# Minibinder variants against oxidized purine nucleoside triphosphate hydrolase

The target is a bacterial oxidized purine nucleoside triphosphate hydrolase.

Target sequence: MRDATLCFPLRGEPPTEILLGFKKVRFGAGKYNGFGGKIEPGETMAEAAIREVREEVGLEIPPEHLRPMARLTFVFQGRPEWNHDVCVFLTTEWAGSPVEGEEMTPRWFPVREIPFDRMWQDDVLWLPLVLNGWRVRGHFTFATDGETLLSWRVERWEGDCDDYNPAAADESTAWA

Starting binder: SKERLRELGEELERRAREILKELRKQGVKITAAVIRDAAQEAFLQIINSNDFKENSLPLLGGLFKKKKKIVDKLVKENQ

The predicted pose of the binder on its target:
Amino acid sequence: MRDATLCFPLRGEPPTEILLGFKKVRFGAGKYNGFGGKIEPGETMAEAAIREVREEVGLEIPPEHLRPMARLTFVFQGRPEWNHDVCVFLTTEWAGSPVEGEEMTPRWFPVREIPFDRMWQDDVLWLPLVLNGWRVRGHFTFATDGETLLSWRVERWEGDCDDYNPAAADESTAWA
Amino acid sequence: SKERLRELGEELERRAREILKELRKQGVKITAAVIRDAAQEAFLQIINSNDFKENSLPLLGGLFKKKKKIVDKLVKENQ
Repeated sequence: MRDATLCFPLRGEPPTEILLGFKKVRFGAGKYNGFGGKIEPGETMAEAAIREVREEVGLEIPPEHLRPMARLTFVFQGRPEWNHDVCVFLTTEWAGSPVEGEEMTPRWFPVREIPFDRMWQDDVLWLPLVLNGWRVRGHFTFATDGETLLSWRVERWEGDCDDYNPAAADESTAWA
Repeated sequence: SKERLRELGEELERRAREILKELRKQGVKITAAVIRDAAQEAFLQIINSNDFKENSLPLLGGLFKKKKKIVDKLVKENQ
């Protein structure tokens, strides 16, 4: 199982709007999300995030403007092959303008009007903390249907996604 | 429910105030940034509590809005 990335572009100073993608096809269709996907062999988390944002919405993000803000672990009851980690990035700097692709329709939302009822059920538990400047670690257990959130734990985190090594990916989830 | 959301908002404020009280005892200056962090910690405590279950998830959008109002209130009280 490979790890994945998720990136949310923000605008305003301080940020007042967030770019989300409406997923049009495949798994997650009908939901808004950030932009991302699975890491490819040989990529860092940051490299995967940059590639996925370029592919999905046409934005070119300089690596120095990616801010790792969350590390999330997803567990699916009865479906251990679906289990994965996600590193979440924010950015306020990029080249280009959002472009609709085959999979995603990009849309700006005020951060105070994020459509949580049209997003994955976990997002409301961690995204607001991240948007208010905290880095977080999250663990989420979904039912076999892949849609129903059953349990969670969220904690403040000081780690960094750029140091991630899949072979040594036992970053502690226990609080001190 | 409207009553449950009100109760969560009251609990958020109570937890935030207790955090600030402890910080004052430690000599921490209570700035707007400290108040925002205390409200975030209170929110985190609520969502991780054993009493907060998946049937409360639909209330979190409303609780997030109440958190913002509570922060504004506490900042004003501490000016």

Nothing here comes from an experiment: both the structures and the effects on binding are a model's predictions.

## 1. p.Leu57Met

Binder Leu57, in helix 4, rests against target Leu125, Leu149 and Trp152. Methionine here is predicted to impair binding, so the starting design remains the parent. Met57 keeps the latter two contacts but loses Leu125, suggesting that branched leucine fills this hydrophobic patch better.

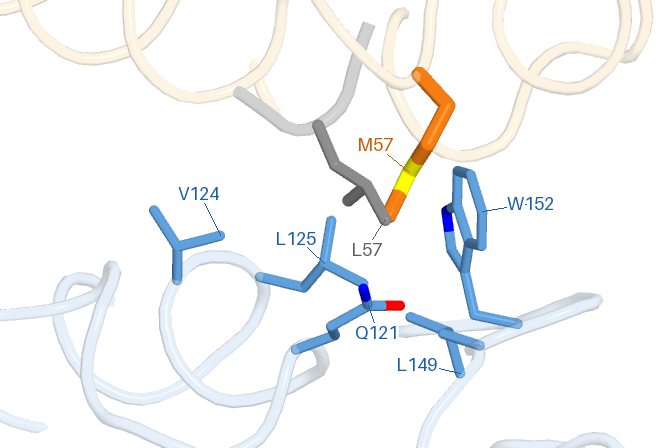
p.Leu57Met, with the old side chain gray, the new one orange, and target residues including Leu125, Leu149 and Trp152 blue. Each close-up shows one of several predicted models, with close polar atoms joined by dashes; the description keeps to bonds found in a majority of the models.

## 2. p.Asn48Thr

Asn48, in binder helix 2, hydrogen-bonds to the backbone of target Val154. With threonine, the design is far less likely to bind, by the model, and is dropped. No reliable binding arrangement emerges, so contacts cannot explain the result; threonine's β-branch may sit poorly in the helix.

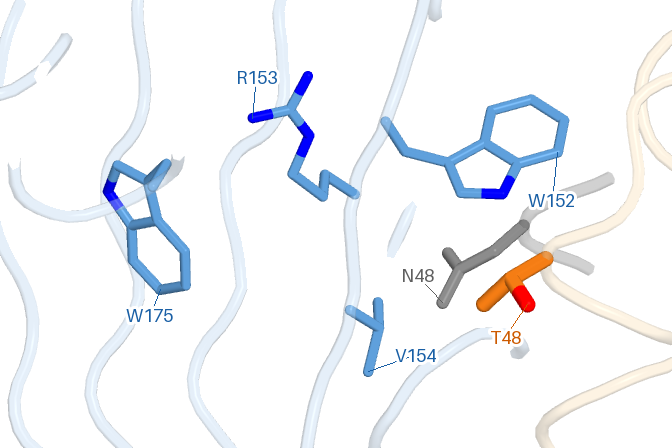
p.Asn48Thr beside target Trp152, Arg153 and Val154.

## 3. p.Leu44His

Binder Leu44, in helix 2, lies against target Val154 and Glu155. The replacement is predicted to impair binding, and leucine stays. His44 touches target Leu129 and Trp134 and hydrogen-bonds to the Val154 backbone, which may not repay the cost of burying a polar ring.

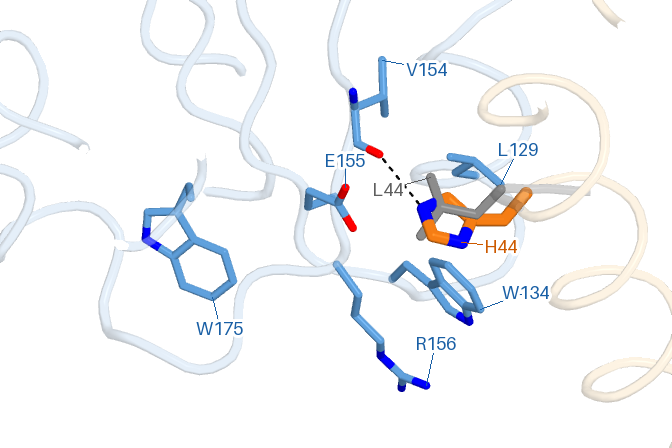
p.Leu44His among target Leu129, Trp134 and Val154.

## 4. p.Lys68His

Lys68, in binder helix 4, presses against target Arg112, bringing two positive charges together. Histidine is predicted to improve binding greatly, and this design becomes the parent. His68 still touches Arg112 but is mostly uncharged, which probably relieves the repulsion.

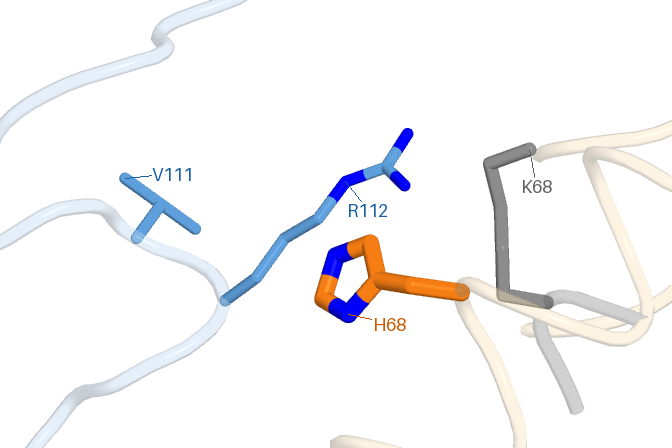
p.Lys68His next to target Val111 and Arg112.

## 5. p.Gln40Ala and p.Asn48Glu

In the parent's helix 2, Gln40 contacts target Pro128, Leu129, Asn132 and Trp134, while Asn48 now only grazes target Val154. The pair makes binding more likely, by the model, and both replacements carry forward. Ala40 retains Asn132 and Trp134; Glu48 lies along target Arg153 and Val154, hydrogen-bonding to the latter's backbone. The helix may seat better, though neither replacement can be credited alone.

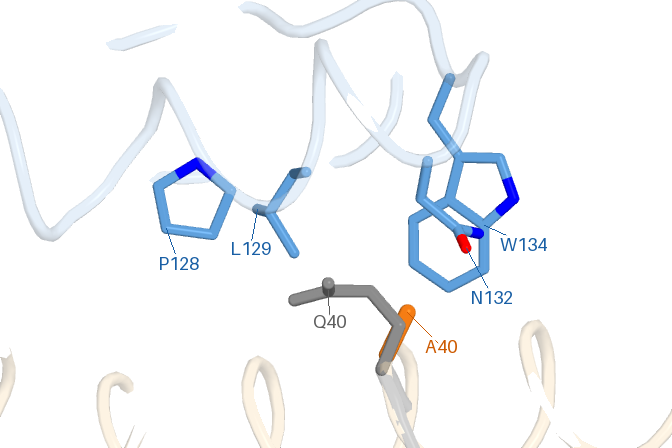
p.Gln40Ala with target Pro128, Leu129, Asn132 and Trp134.

## 6. p.Ala40Lys

Binder Ala40 tucks against target Asn132 and Trp134. Lysine is predicted to impair binding severely, and the parent stands. The binder shifts, leaving Lys40 touching only Asn132 and detaching binder Asp37 from both target residues. A long, positive side chain seems hard to accommodate here.

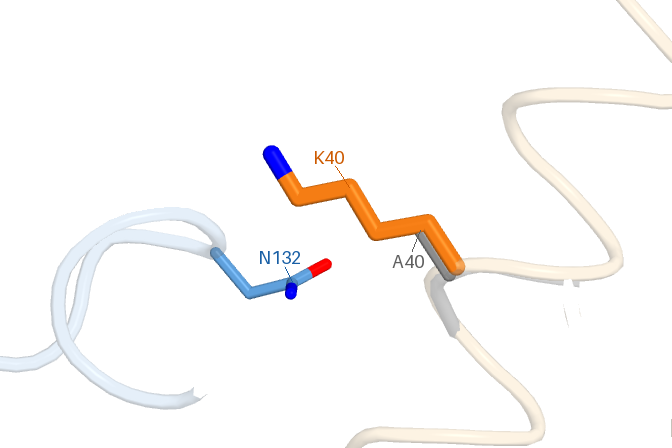
p.Ala40Lys near target Asn132, with the parent overlaid on the new pose.

## 7. p.Leu44Glu

Binder Leu44 now covers target Leu129 and Val154. By the model, the glutamate design is much less likely to bind, so it is set aside. The binder moves, and Glu44 instead meets target Trp134 and forms a salt bridge with target Arg156. As with histidine, polarity appears a poor trade for hydrophobic packing.

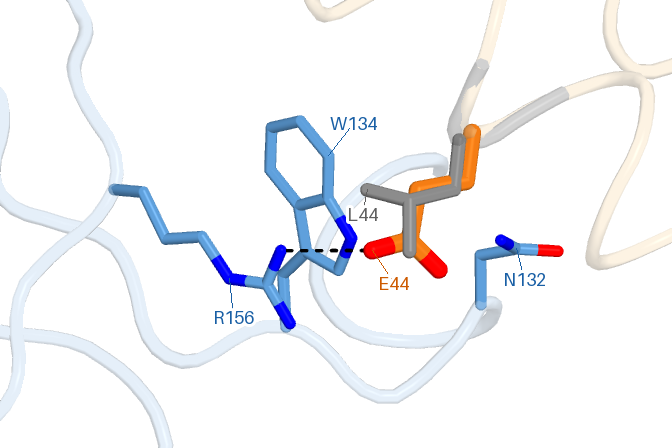
p.Leu44Glu near target Trp134 and Arg156, with the parent superimposed on the new pose.

## 8. p.Glu48Asp and p.Phe64Ala

Binder Glu48 engages target Arg153 and Val154, and Phe64, in binder helix 4, nestles among target Val111, Phe116 and Pro128. Predicted binding is about unchanged, and the parent is kept. Asp48 makes no lasting contact, and Ala64 merely brushes Phe116 and Pro128. The contacts do not explain why these losses are tolerated.

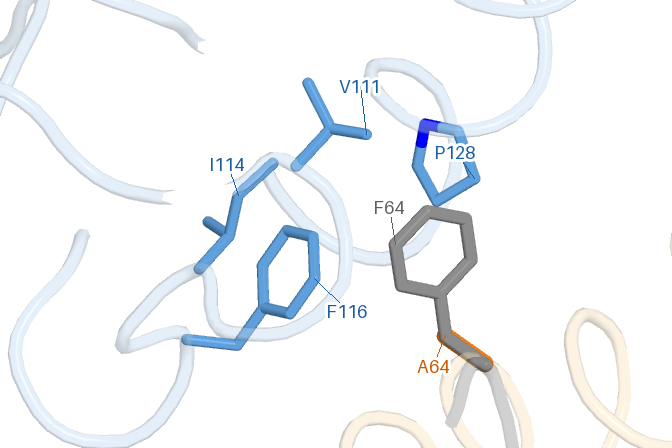
p.Phe64Ala facing target Val111, Phe116 and Pro128.

## 9. p.Ile47Met

Ile47, in binder helix 2, touches target Leu125, and its backbone hydrogen-bonds to target Trp152. The model finds the methionine design about as likely to bind, so isoleucine stays. Met47 loses the hydrogen bond but keeps Leu125, and that hydrophobic contact may suffice.

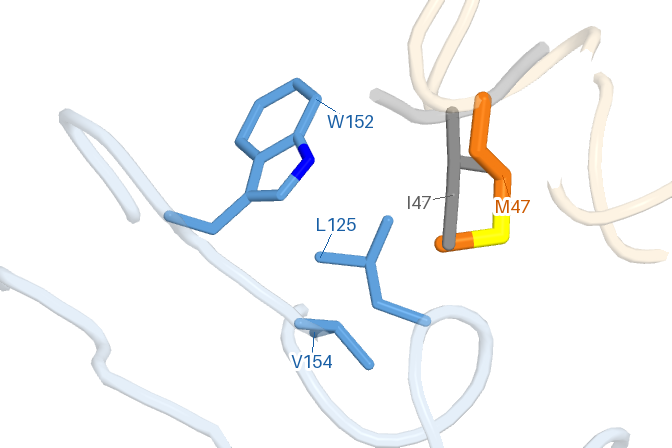
p.Ile47Met beside target Leu125, Trp152 and Val154.

## 10. p.His68Trp

Binder His68 leans on target Arg112. Tryptophan makes little difference to predicted binding and is not adopted. Trp68 keeps the same contact, supporting the idea that removing lysine's charge matters more than which ring replaces it.

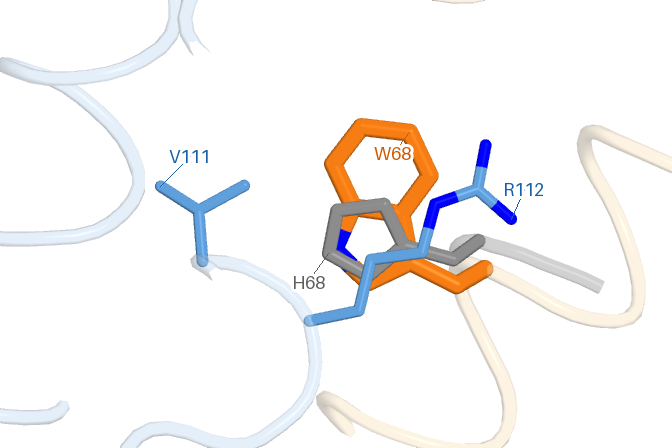
p.His68Trp alongside target Val111 and Arg112.

## 11. p.Glu41Pro

Glu41, in binder helix 2, only skims target Trp134 and Arg156. Proline is predicted to impair binding, leaving the parent in place. Pro41 has no stable contact, the binder shifts, and binder Asp37 and Ala40 leave Trp134. Lacking a backbone amide hydrogen, proline probably distorts the helix.

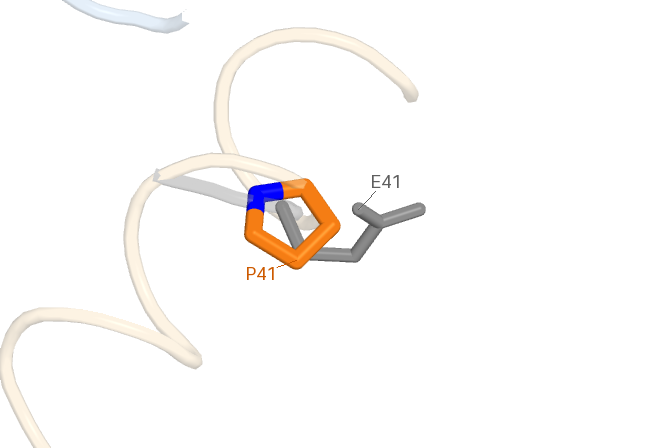
p.Glu41Pro, with the parent overlaid on the new pose and no target residue near enough to draw.

## 12. p.Ala40Arg

The methyl group of binder Ala40 meets target Asn132 and Trp134. Binding is less likely with arginine, by the model, so alanine remains. Arg40 touches Asn132 and hydrogen-bonds to its backbone, but loses Trp134 as the binder shifts. The resemblance to lysine suggests that long, positive side chains displace the helix.

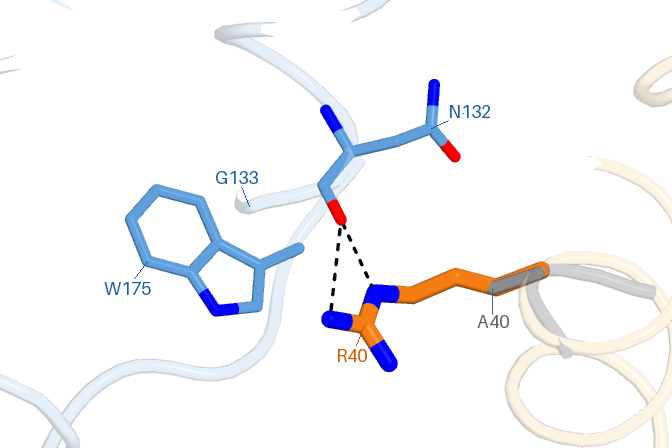
p.Ala40Arg near target Asn132, Gly133 and Trp175, with the parent laid over the new pose.

## 13. p.Phe64Trp

Binder Phe64 sits among target Val111, Phe116 and Pro128. The replacement is predicted neither to improve nor to impair binding appreciably, and is not kept. Trp64 preserves these contacts and adds a hydrogen bond to the Val111 backbone. The site seems permissive about size.

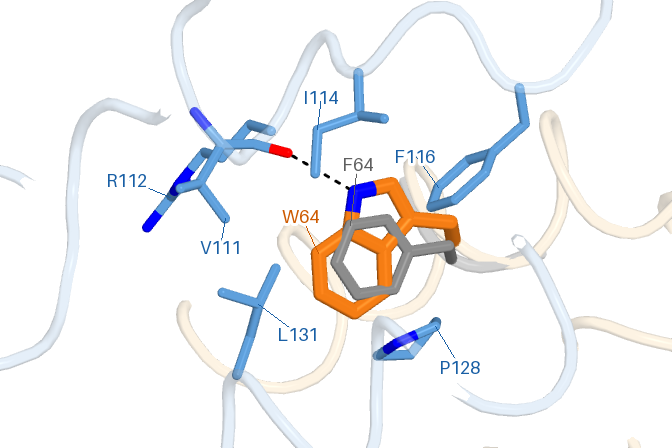
p.Phe64Trp amid target Val111, Phe116 and Pro128.

## 14. p.Glu41Asp

Binder Glu41 makes only glancing contact with target Trp134 and Arg156. With aspartate, predicted binding holds about level, and the parent continues. Asp41 just reaches Trp134. The side chain appears to contribute little, consistent with proline acting through the backbone.

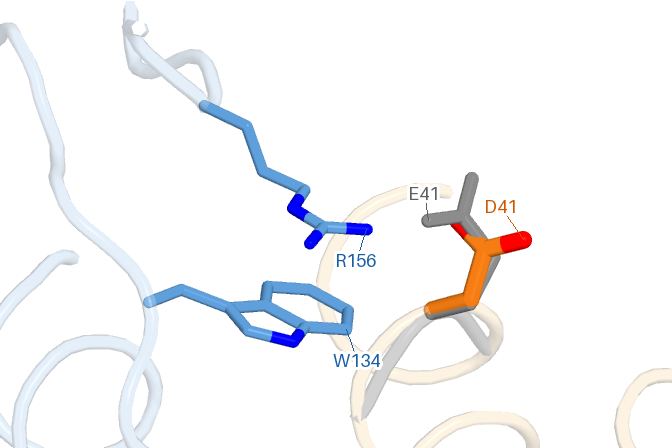
p.Glu41Asp near target Trp134 and Arg156.

## 15. p.Leu57Gln and p.Asp72Trp

In binder helix 4, Leu57 contacts target Gln121, Leu125 and Leu149, and Asp72 forms a salt bridge with target Arg112. Together the replacements are predicted to impair binding, and neither is retained. Gln57 touches target Trp152 and hydrogen-bonds to the Leu149 backbone but leaves Leu125; Trp72 finds no steady partner. Lost packing, the lost salt bridge or both could be responsible.

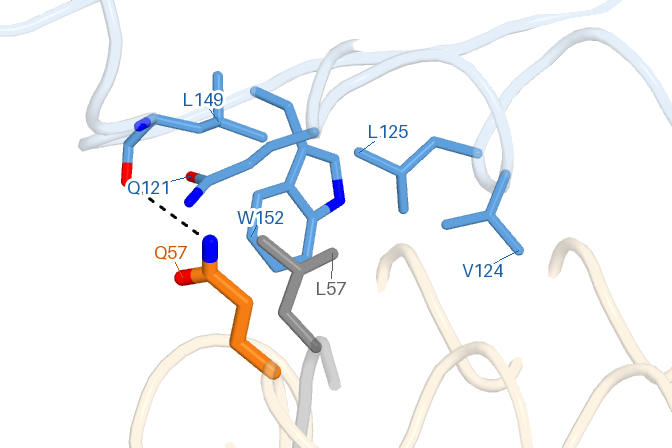
p.Leu57Gln with target Gln121, Leu125, Leu149 and Trp152.

## 16. p.Leu60Ala

Leu60, in binder helix 4, rests on target Val124 and Leu125. The alanine design is more likely to bind, by the model, and becomes the parent. Ala60 touches only Val124, while binder Glu48 gains a hydrogen bond to target Trp152. Less bulk may let neighbouring residues settle more comfortably.

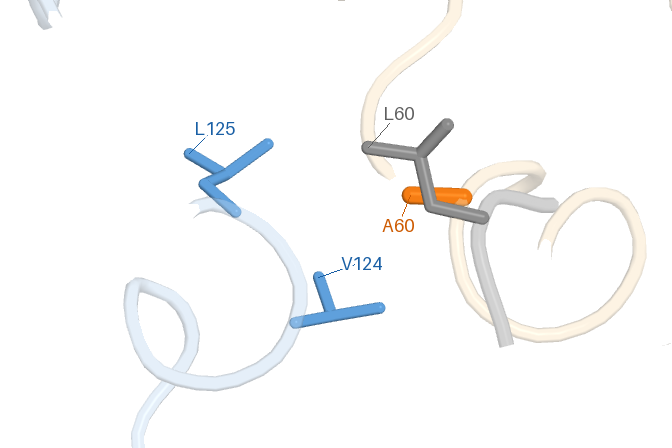
p.Leu60Ala opposite target Val124 and Leu125.

## 17. p.Asp72Thr

Binder Asp72 pairs its charge with target Arg112. Threonine leaves predicted binding essentially as it was, and the parent stays. Thr72 scarcely reaches Arg112, so the salt bridge seems dispensable. This points toward p.Leu57Gln as the liability in design 15, without isolating it.

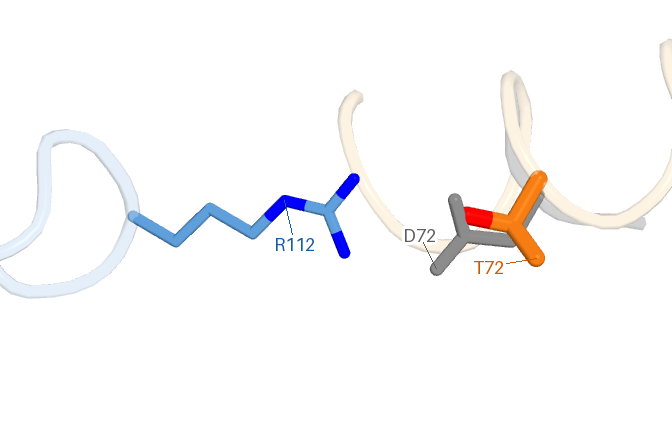
p.Asp72Thr beside target Arg112.

## What the predictions favor

The best design overall is design 16, carrying p.Gln40Ala, p.Asn48Glu, p.Leu60Ala and p.Lys68His. By the model, it is far more likely to bind than the start, and its interface is predicted with confidence.

Final binder: SKERLRELGEELERRAREILKELRKQGVKITAAVIRDAAAEAFLQIIESNDFKENSLPLAGGLFKKKHKIVDKLVKENQ

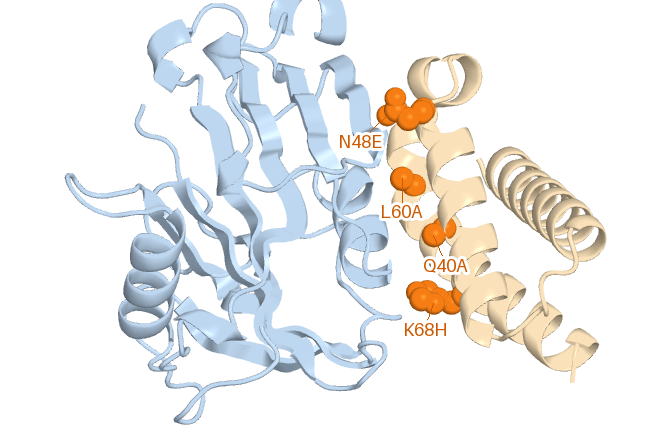
The final complex, with the target pale blue, the binder pale orange, and side chains that differ from the start as orange spheres.

Binder helices 2 and 4 carry most of the interface. Their Phe43, Leu44, Ile47 and Leu57 cover a hydrophobic target surface that includes Leu125, Pro128, Leu129, Trp152 and Val154. The predictions favor leucine at binder positions 44 and 57, while 47 accepts isoleucine or methionine and 64 is tolerant. Binder Asp37 hydrogen-bonds to target Asn132, and binder Glu48 and Lys53 to the target strand bearing Trp152 and Val154.

Elsewhere on the binder, the predictions favor small alanine at 60, alanine at 40 together with glutamate at 48, and a largely neutral ring at 68, opposite target Arg112. They argue against long, positive side chains at 40 and 68, polar residues at 44, proline at 41 and threonine at 48.